A binder at this site has to solve a problem of mixed chemistry. The target, a rhodanese-like domain-containing protein from Burkholderiales, presents a helix on which a leucine lies among charged and amide side chains, with a strand tyrosine and charged loops nearby. Covering nonpolar surface is favorable, but polar groups that lose their water need new partners. Our binder is a nanobody, and all structures and binding effects here are computed predictions, not measurements.

Target sequence: MTRISAKEAQQLQAQGAVVVDTRTEKEFKAKRIRGAVLAAYMEKSLKDVAFNAAQDDFQAFDKVSLDKTKPVIFACNGAECWKSYKAAKVAAAKGFKSVYWLRGGLPEWDAGGLPTEGG

Starting nanobody: QVQLQESGGGLVQAGGSLRLSCAASGNTSGIRHAGWYRQAPGKEREFVAGILLDSTWYADSVKGRFTISRDNAKNTVYLQMNSLKPEDTAVYYCAALDSETGIEYWGQGTQVTVSS

Numbering runs sequentially along each chain, without an antibody scheme. Every change is made in the binder, and each variant is built on and compared with the current lead, initially the starting nanobody.

## Variant 1: S55G

The binder's Ser55, in the CDR2 loop, only grazes the target's Ser98 and Tyr100. For binding to the target, S55G is predicted to be about neutral. Glycine keeps the same marginal contact, so the serine hydroxyl probably contributes little. The current lead stays.

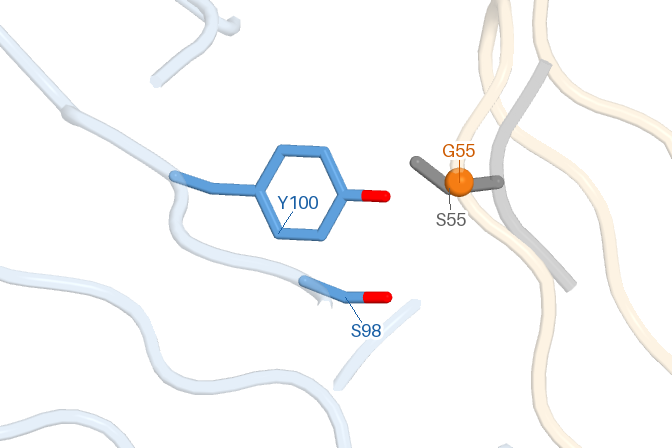
S55G near the target's Ser98 and Tyr100, with the old side chain in gray, the new in orange and target residues in blue. Here and below, any dashes link polar atoms that lie close in one sampled model; the discussion ignores those that don't recur across predictions.

## Variant 2: H33Y and W57F

His33 in CDR1 rests against Gln11, Leu12 and Gln15 of the target helix. Trp57 in CDR2 covers the target's Leu12, Gln15, Pro71 and Tyr100, and both binder residues hydrogen-bond to that Gln15. The modeled complex suggests that H33Y with W57F greatly loosens binding. No reliable placement of the binder emerges. Phenylalanine lacks tryptophan's ring NH and tyrosine is bulkier than histidine, but this pair cannot separate the two effects.

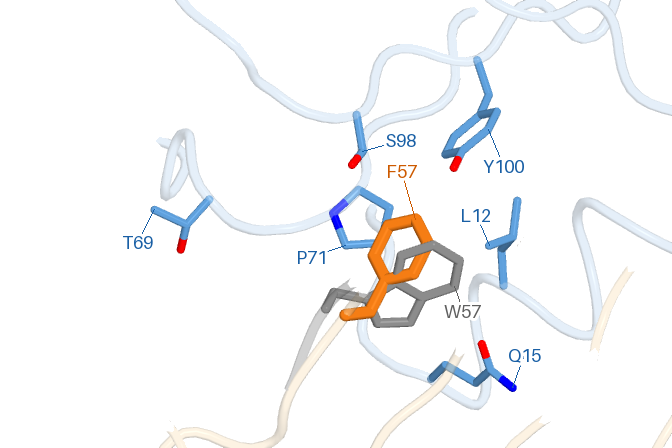
W57F, with the variant laid onto the earlier pose, near the target's Leu12, Gln15, Pro71 and Tyr100.

## Variant 3: H33Y

Now His33 alone is replaced, at its spot against the target's Gln11, Leu12 and Gln15. The H33Y variant's predicted grip is far looser than the current lead's. Again the binder has no dependable pose, so tyrosine is enough to do the damage. Its longer, rigid side chain may not fit so close to the helix.

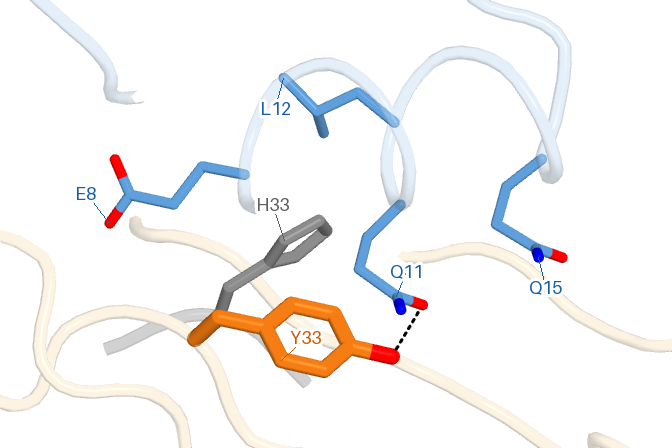
H33Y beside the target's Glu8, Gln11, Leu12 and Gln15.

## Variant 4: W57R

Trp57 spans the target's helix (Leu12, Gln15), a loop (Pro71) and a strand (Tyr100). Under W57R, computed affinity moves sharply downward, and the model cannot settle on a complex. Arginine is large and donates hydrogen bonds, but a flexible, charged chain is probably a poor substitute for a broad ring on this largely nonpolar patch.

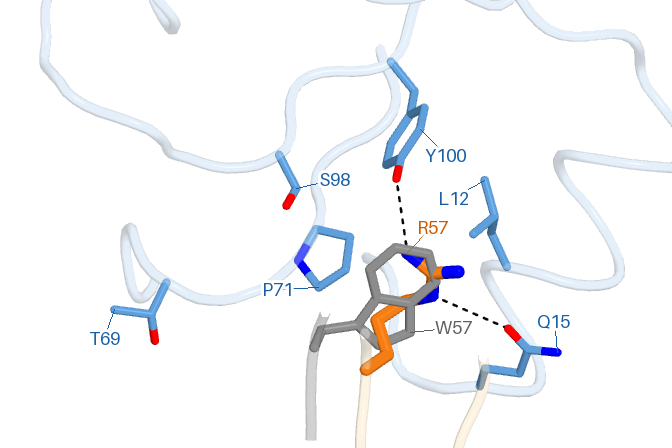
W57R among the target's Leu12, Gln15, Pro71 and Tyr100.

## Variant 5: L52Q

Leu52 in CDR2 lies against the target's Leu12 and Tyr100. Binding after L52Q is predicted to be much weaker, with no trustworthy pose. Glutamine is similar in size, which points to polarity as the cause: its amide would give up water to sit on a hydrophobic surface.

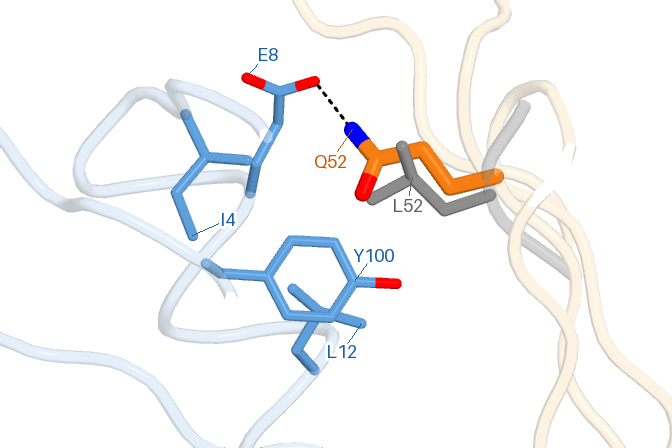
L52Q near the target's Ile4, Glu8, Leu12 and Tyr100.

## Variant 6: R32L

Arg32 in CDR1 forms a salt bridge with the target's Glu8 and hydrogen-bonds to the backbone of the target's Arg3. R32L is computed to be highly detrimental to binding, and the binder's position becomes uncertain. Leucine can make neither polar interaction, so these two links likely help anchor the loop.

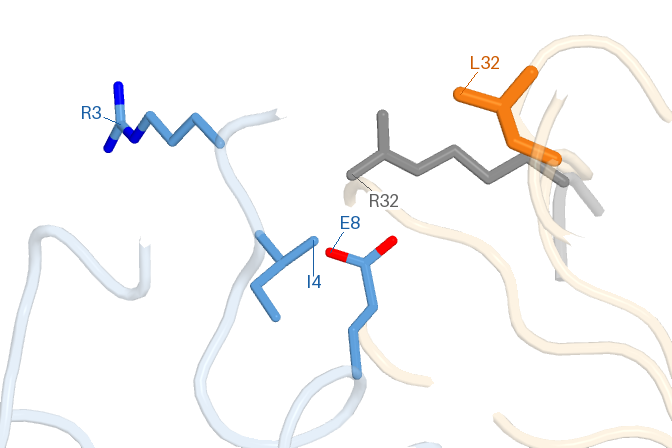
R32L beside the target's Arg3, Ile4 and Glu8.

## Variant 7: G35L and L52K

Gly35 in CDR1 just brushes the target's Gln15, while Leu52 meets the target's Leu12 and Tyr100. The modeled complex suggests that G35L with L52K loosens binding severely. No convincing arrangement is found. Lysine may be ill suited to the nonpolar patch, as glutamine seems to be, or leucine may crowd the space that glycine leaves open.

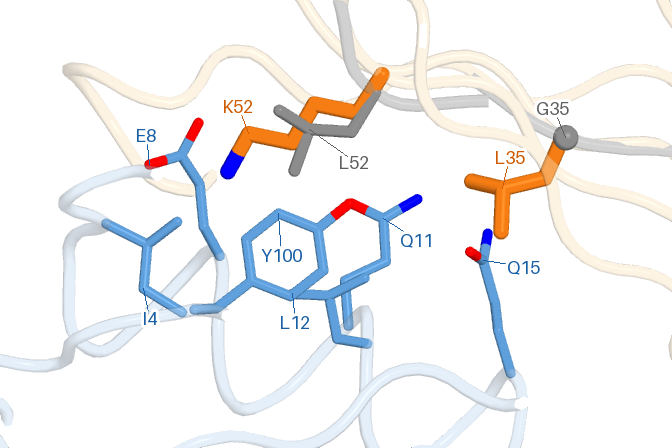
L52K and G35L, laid onto the earlier pose, near the target's Leu12, Gln15 and Tyr100.

## Variant 8: E104Q

Glu104 in CDR3 hydrogen-bonds to the target's Gln11. The E104Q variant's predicted grip is tighter than before. Gln104 keeps the hydrogen bond and also settles against that glutamine. A neutral amide is cheaper to remove from water than a carboxylate, which may allow the closer contact. This variant becomes the current lead.

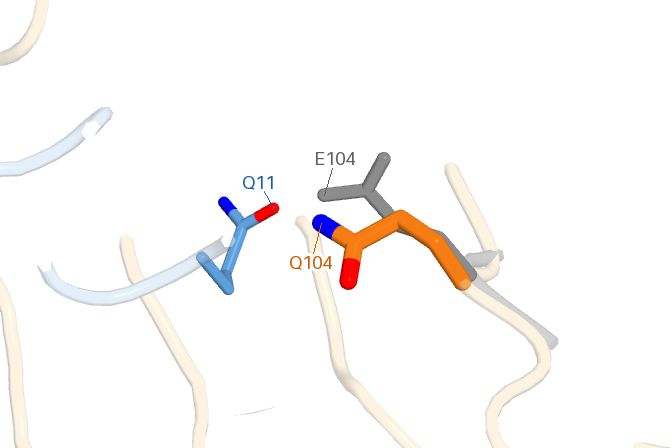
E104Q next to the target's Gln11.

## Variant 9: G50K and L97A

Gly50 in CDR2 makes only glancing contact with the target's Gln15, and Leu97 in CDR3 lies along the target's Lys7, Glu8 and Gln11. Under G50K with L97A, predicted affinity falls steeply, leaving no well-defined pose. Lysine adds bulk and charge where there may be no room, while alanine removes carbon that covered the helix. Either could be responsible.

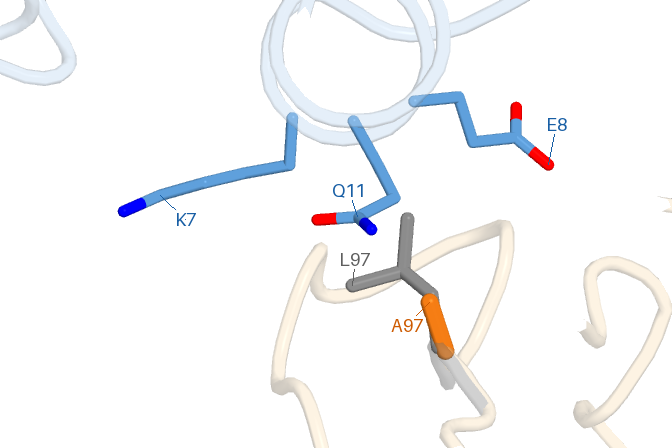
L97A, laid onto the earlier pose, beside the target's Lys7, Glu8 and Gln11.

## Variant 10: H33Y and Q104Y

In the current lead, His33 contacts the target's Gln11 and Leu12 and hydrogen-bonds to its Gln15. The binder's Gln104 touches and hydrogen-bonds to the same Gln11. Binding after H33Y with Q104Y is expected to be far weaker, and the model offers no reliable complex. H33Y already has this effect alone, so we learn little about Tyr104 except that it provides no rescue.

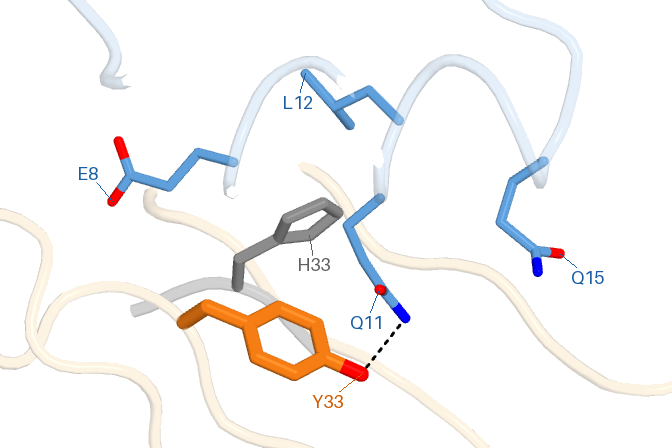
H33Y in this double variant, with the target's Glu8, Gln11, Leu12 and Gln15.

## Variant 11: H33L

This change gives up the ring of His33, which sits on the target's Gln11 and Leu12 and hydrogen-bonds to its Gln15. For binding to the target, H33L is predicted to be beneficial. Leu33 retains both packing contacts and loses the hydrogen bond, which is thus dispensable in the model. A compact nonpolar side chain probably suits the target's Leu12 better than histidine, without the length of tyrosine. The current lead now carries E104Q and H33L.

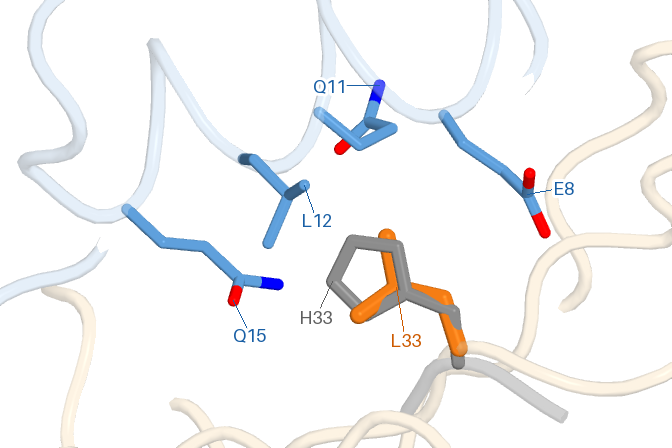
H33L against the target's Glu8, Gln11, Leu12 and Gln15.

## Variant 12: T28I and S55N

Thr28 in CDR1 has no persistent contact with the target, and Ser55 skims the target's Lys97, Ser98 and Tyr100. The modeled complex suggests that T28I with S55N loosens binding relative to the current lead. Ile28 likewise makes no lasting contact, whereas Asn55 now rests on the target's Ser98. These contacts do not explain the loss, and the pair is set aside.

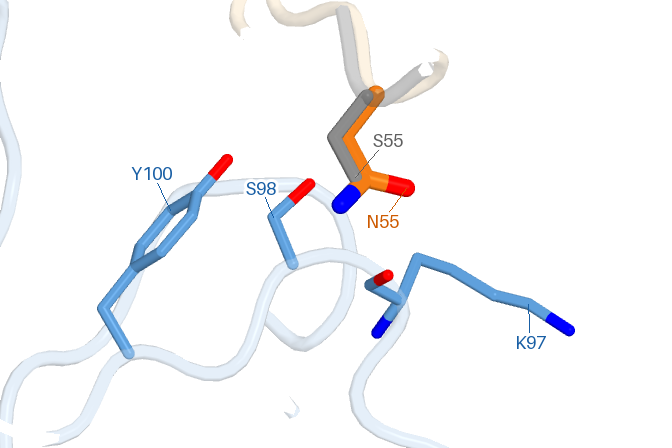
S55N near the target's Lys97, Ser98 and Tyr100.

## Variant 13: L52F and S55N

Leu52 sits on the target's Leu12 and Tyr100, and Ser55 lightly touches its Lys97, Ser98 and Tyr100. With L52F and S55N, the computed grip is tighter than before. Phe52 keeps the target's Tyr100 and trades its Leu12 for Ile4 and Glu8. The binder's Asn55 and Trp57 both gain packing on the target's Ser98. The larger nonpolar ring plausibly fills the space between helix and strand better, though neither change is tested alone. Both join the current lead.

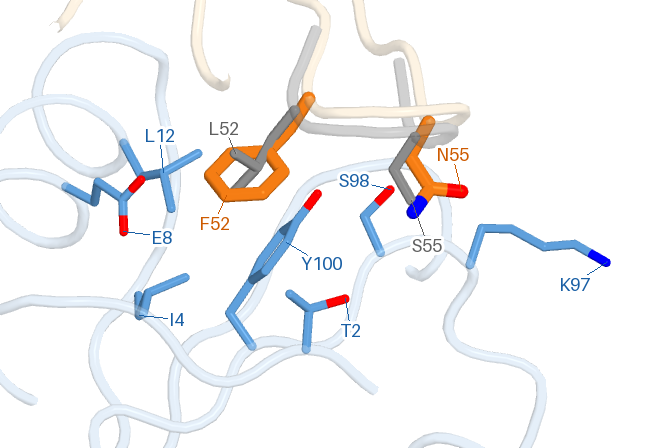
L52F and S55N with the target's Ile4, Glu8, Leu12, Ser98 and Tyr100.

## Variant 14: L33E and N55I

Leu33 covers the target's Gln11 and Leu12, and Asn55 leans on its Ser98. Under L33E with N55I, predicted affinity drops a long way, and no credible pose remains. Glutamate would put a negative charge against the target's Leu12 and near its Glu8, a likely penalty. Branched isoleucine might also disturb CDR2, so the blame is unresolved.

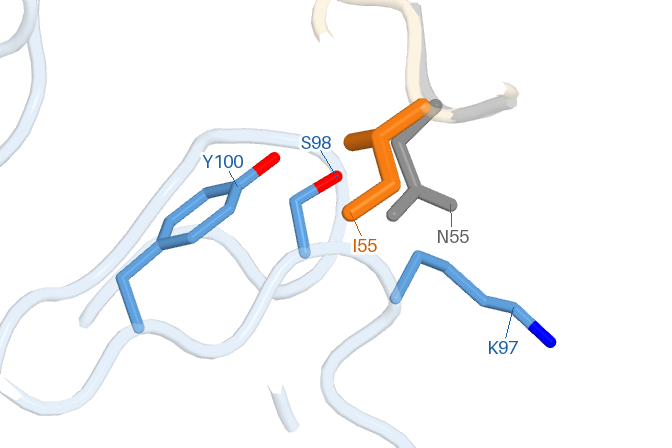
N55I, laid onto the earlier pose, near the target's Lys97, Ser98 and Tyr100.

## Variant 15: R32H and F52K

Arg32 holds the target's Glu8 and Arg3 backbone, while Phe52 fits against the target's Ile4, Glu8 and Tyr100. Binding after R32H with F52K is modeled as much weaker. His32, shorter and mostly uncharged, keeps no stable contact. Lys52 stays on the target's Tyr100 and forms its own salt bridge to Glu8. That new ion pair apparently cannot make up for losing the arginine's links and the aromatic packing together.

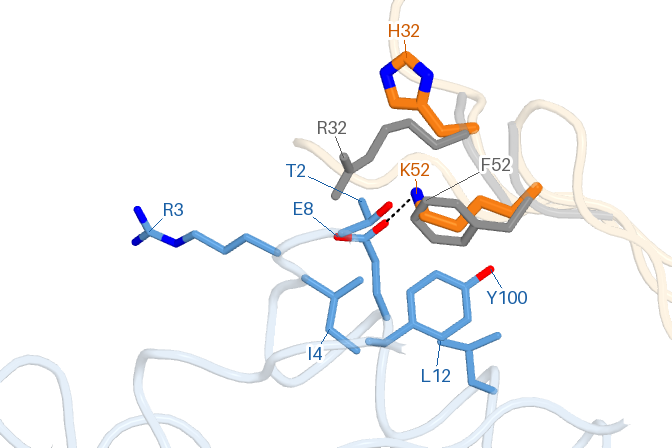
F52K and R32H near the target's Arg3, Ile4, Glu8 and Tyr100.

## Variant 16: W57Y

Trp57 now touches the target's Leu12, Gln15, Pro71, Ser98 and Tyr100, with a hydrogen bond to Gln15. W57Y is predicted to be strongly detrimental to binding. Tyr57 still covers the first three, but loses Ser98 and the Gln15 bond, and hydrogen-bonds to Tyr100 instead of packing on it.

Other contacts shift too. The binder's Tyr37 switches its hydrogen bond from the target's Gln15 to Gln11, Asn55 leaves the target's Ser98 to hydrogen-bond with Tyr100, and Leu97 gains the target's Lys7. The binder's Asp60 loses its salt bridge to the target's Lys70. Tryptophan's full double ring seems to hold the interface in register, so the current lead keeps it.

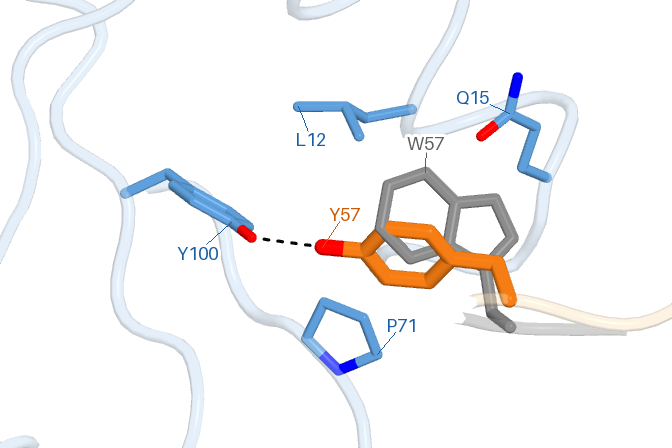
W57Y, with the old binder laid onto the new pose, near the target's Leu12, Gln15, Pro71 and Tyr100.

## What this target wants

The best design overall is variant 13, which carries H33L, L52F, S55N and E104Q. Its interface is modeled with confidence, and its predicted binding is far stronger than that of the starting nanobody.

Final nanobody: QVQLQESGGGLVQAGGSLRLSCAASGNTSGIRLAGWYRQAPGKEREFVAGIFLDNTWYADSVKGRFTISRDNAKNTVYLQMNSLKPEDTAVYYCAALDSETGIQYWGQGTQVTVSS

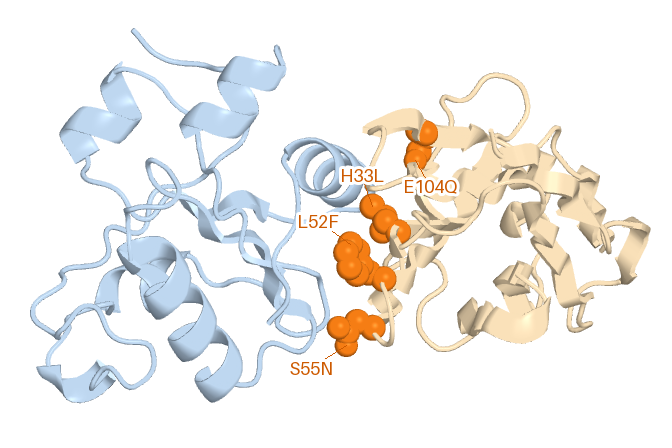
The final complex, with the target in pale blue, the binder in pale orange and side chains that differ from the start as orange spheres.

The predictions favor a nonpolar center over the target's Leu12 and Tyr100. In the binder, that means tryptophan at 57, compact leucine at 33 and a hydrophobic residue at 52, where phenylalanine does best when paired with Asn55. Around this center, they favor arginine at 32 for the target's Glu8 and Arg3 backbone, and neutral glutamine at 104 for its Gln11.

The binder's Leu97 and Ser99 add contacts along the helix. Its framework residues Tyr37 and Phe47 meet the target's Gln15, while Asp60 and Lys63 pair with the target's Lys70 and Asp67. None of these binder residues is varied alone, so their individual worth is unknown.

The predictions argue against tyrosine at binder position 33, polar side chains at 52, and replacing Arg32 or Trp57. Filling the glycines at 35 and 50 or placing a charge at 33 also looks risky, although that evidence comes only from paired changes.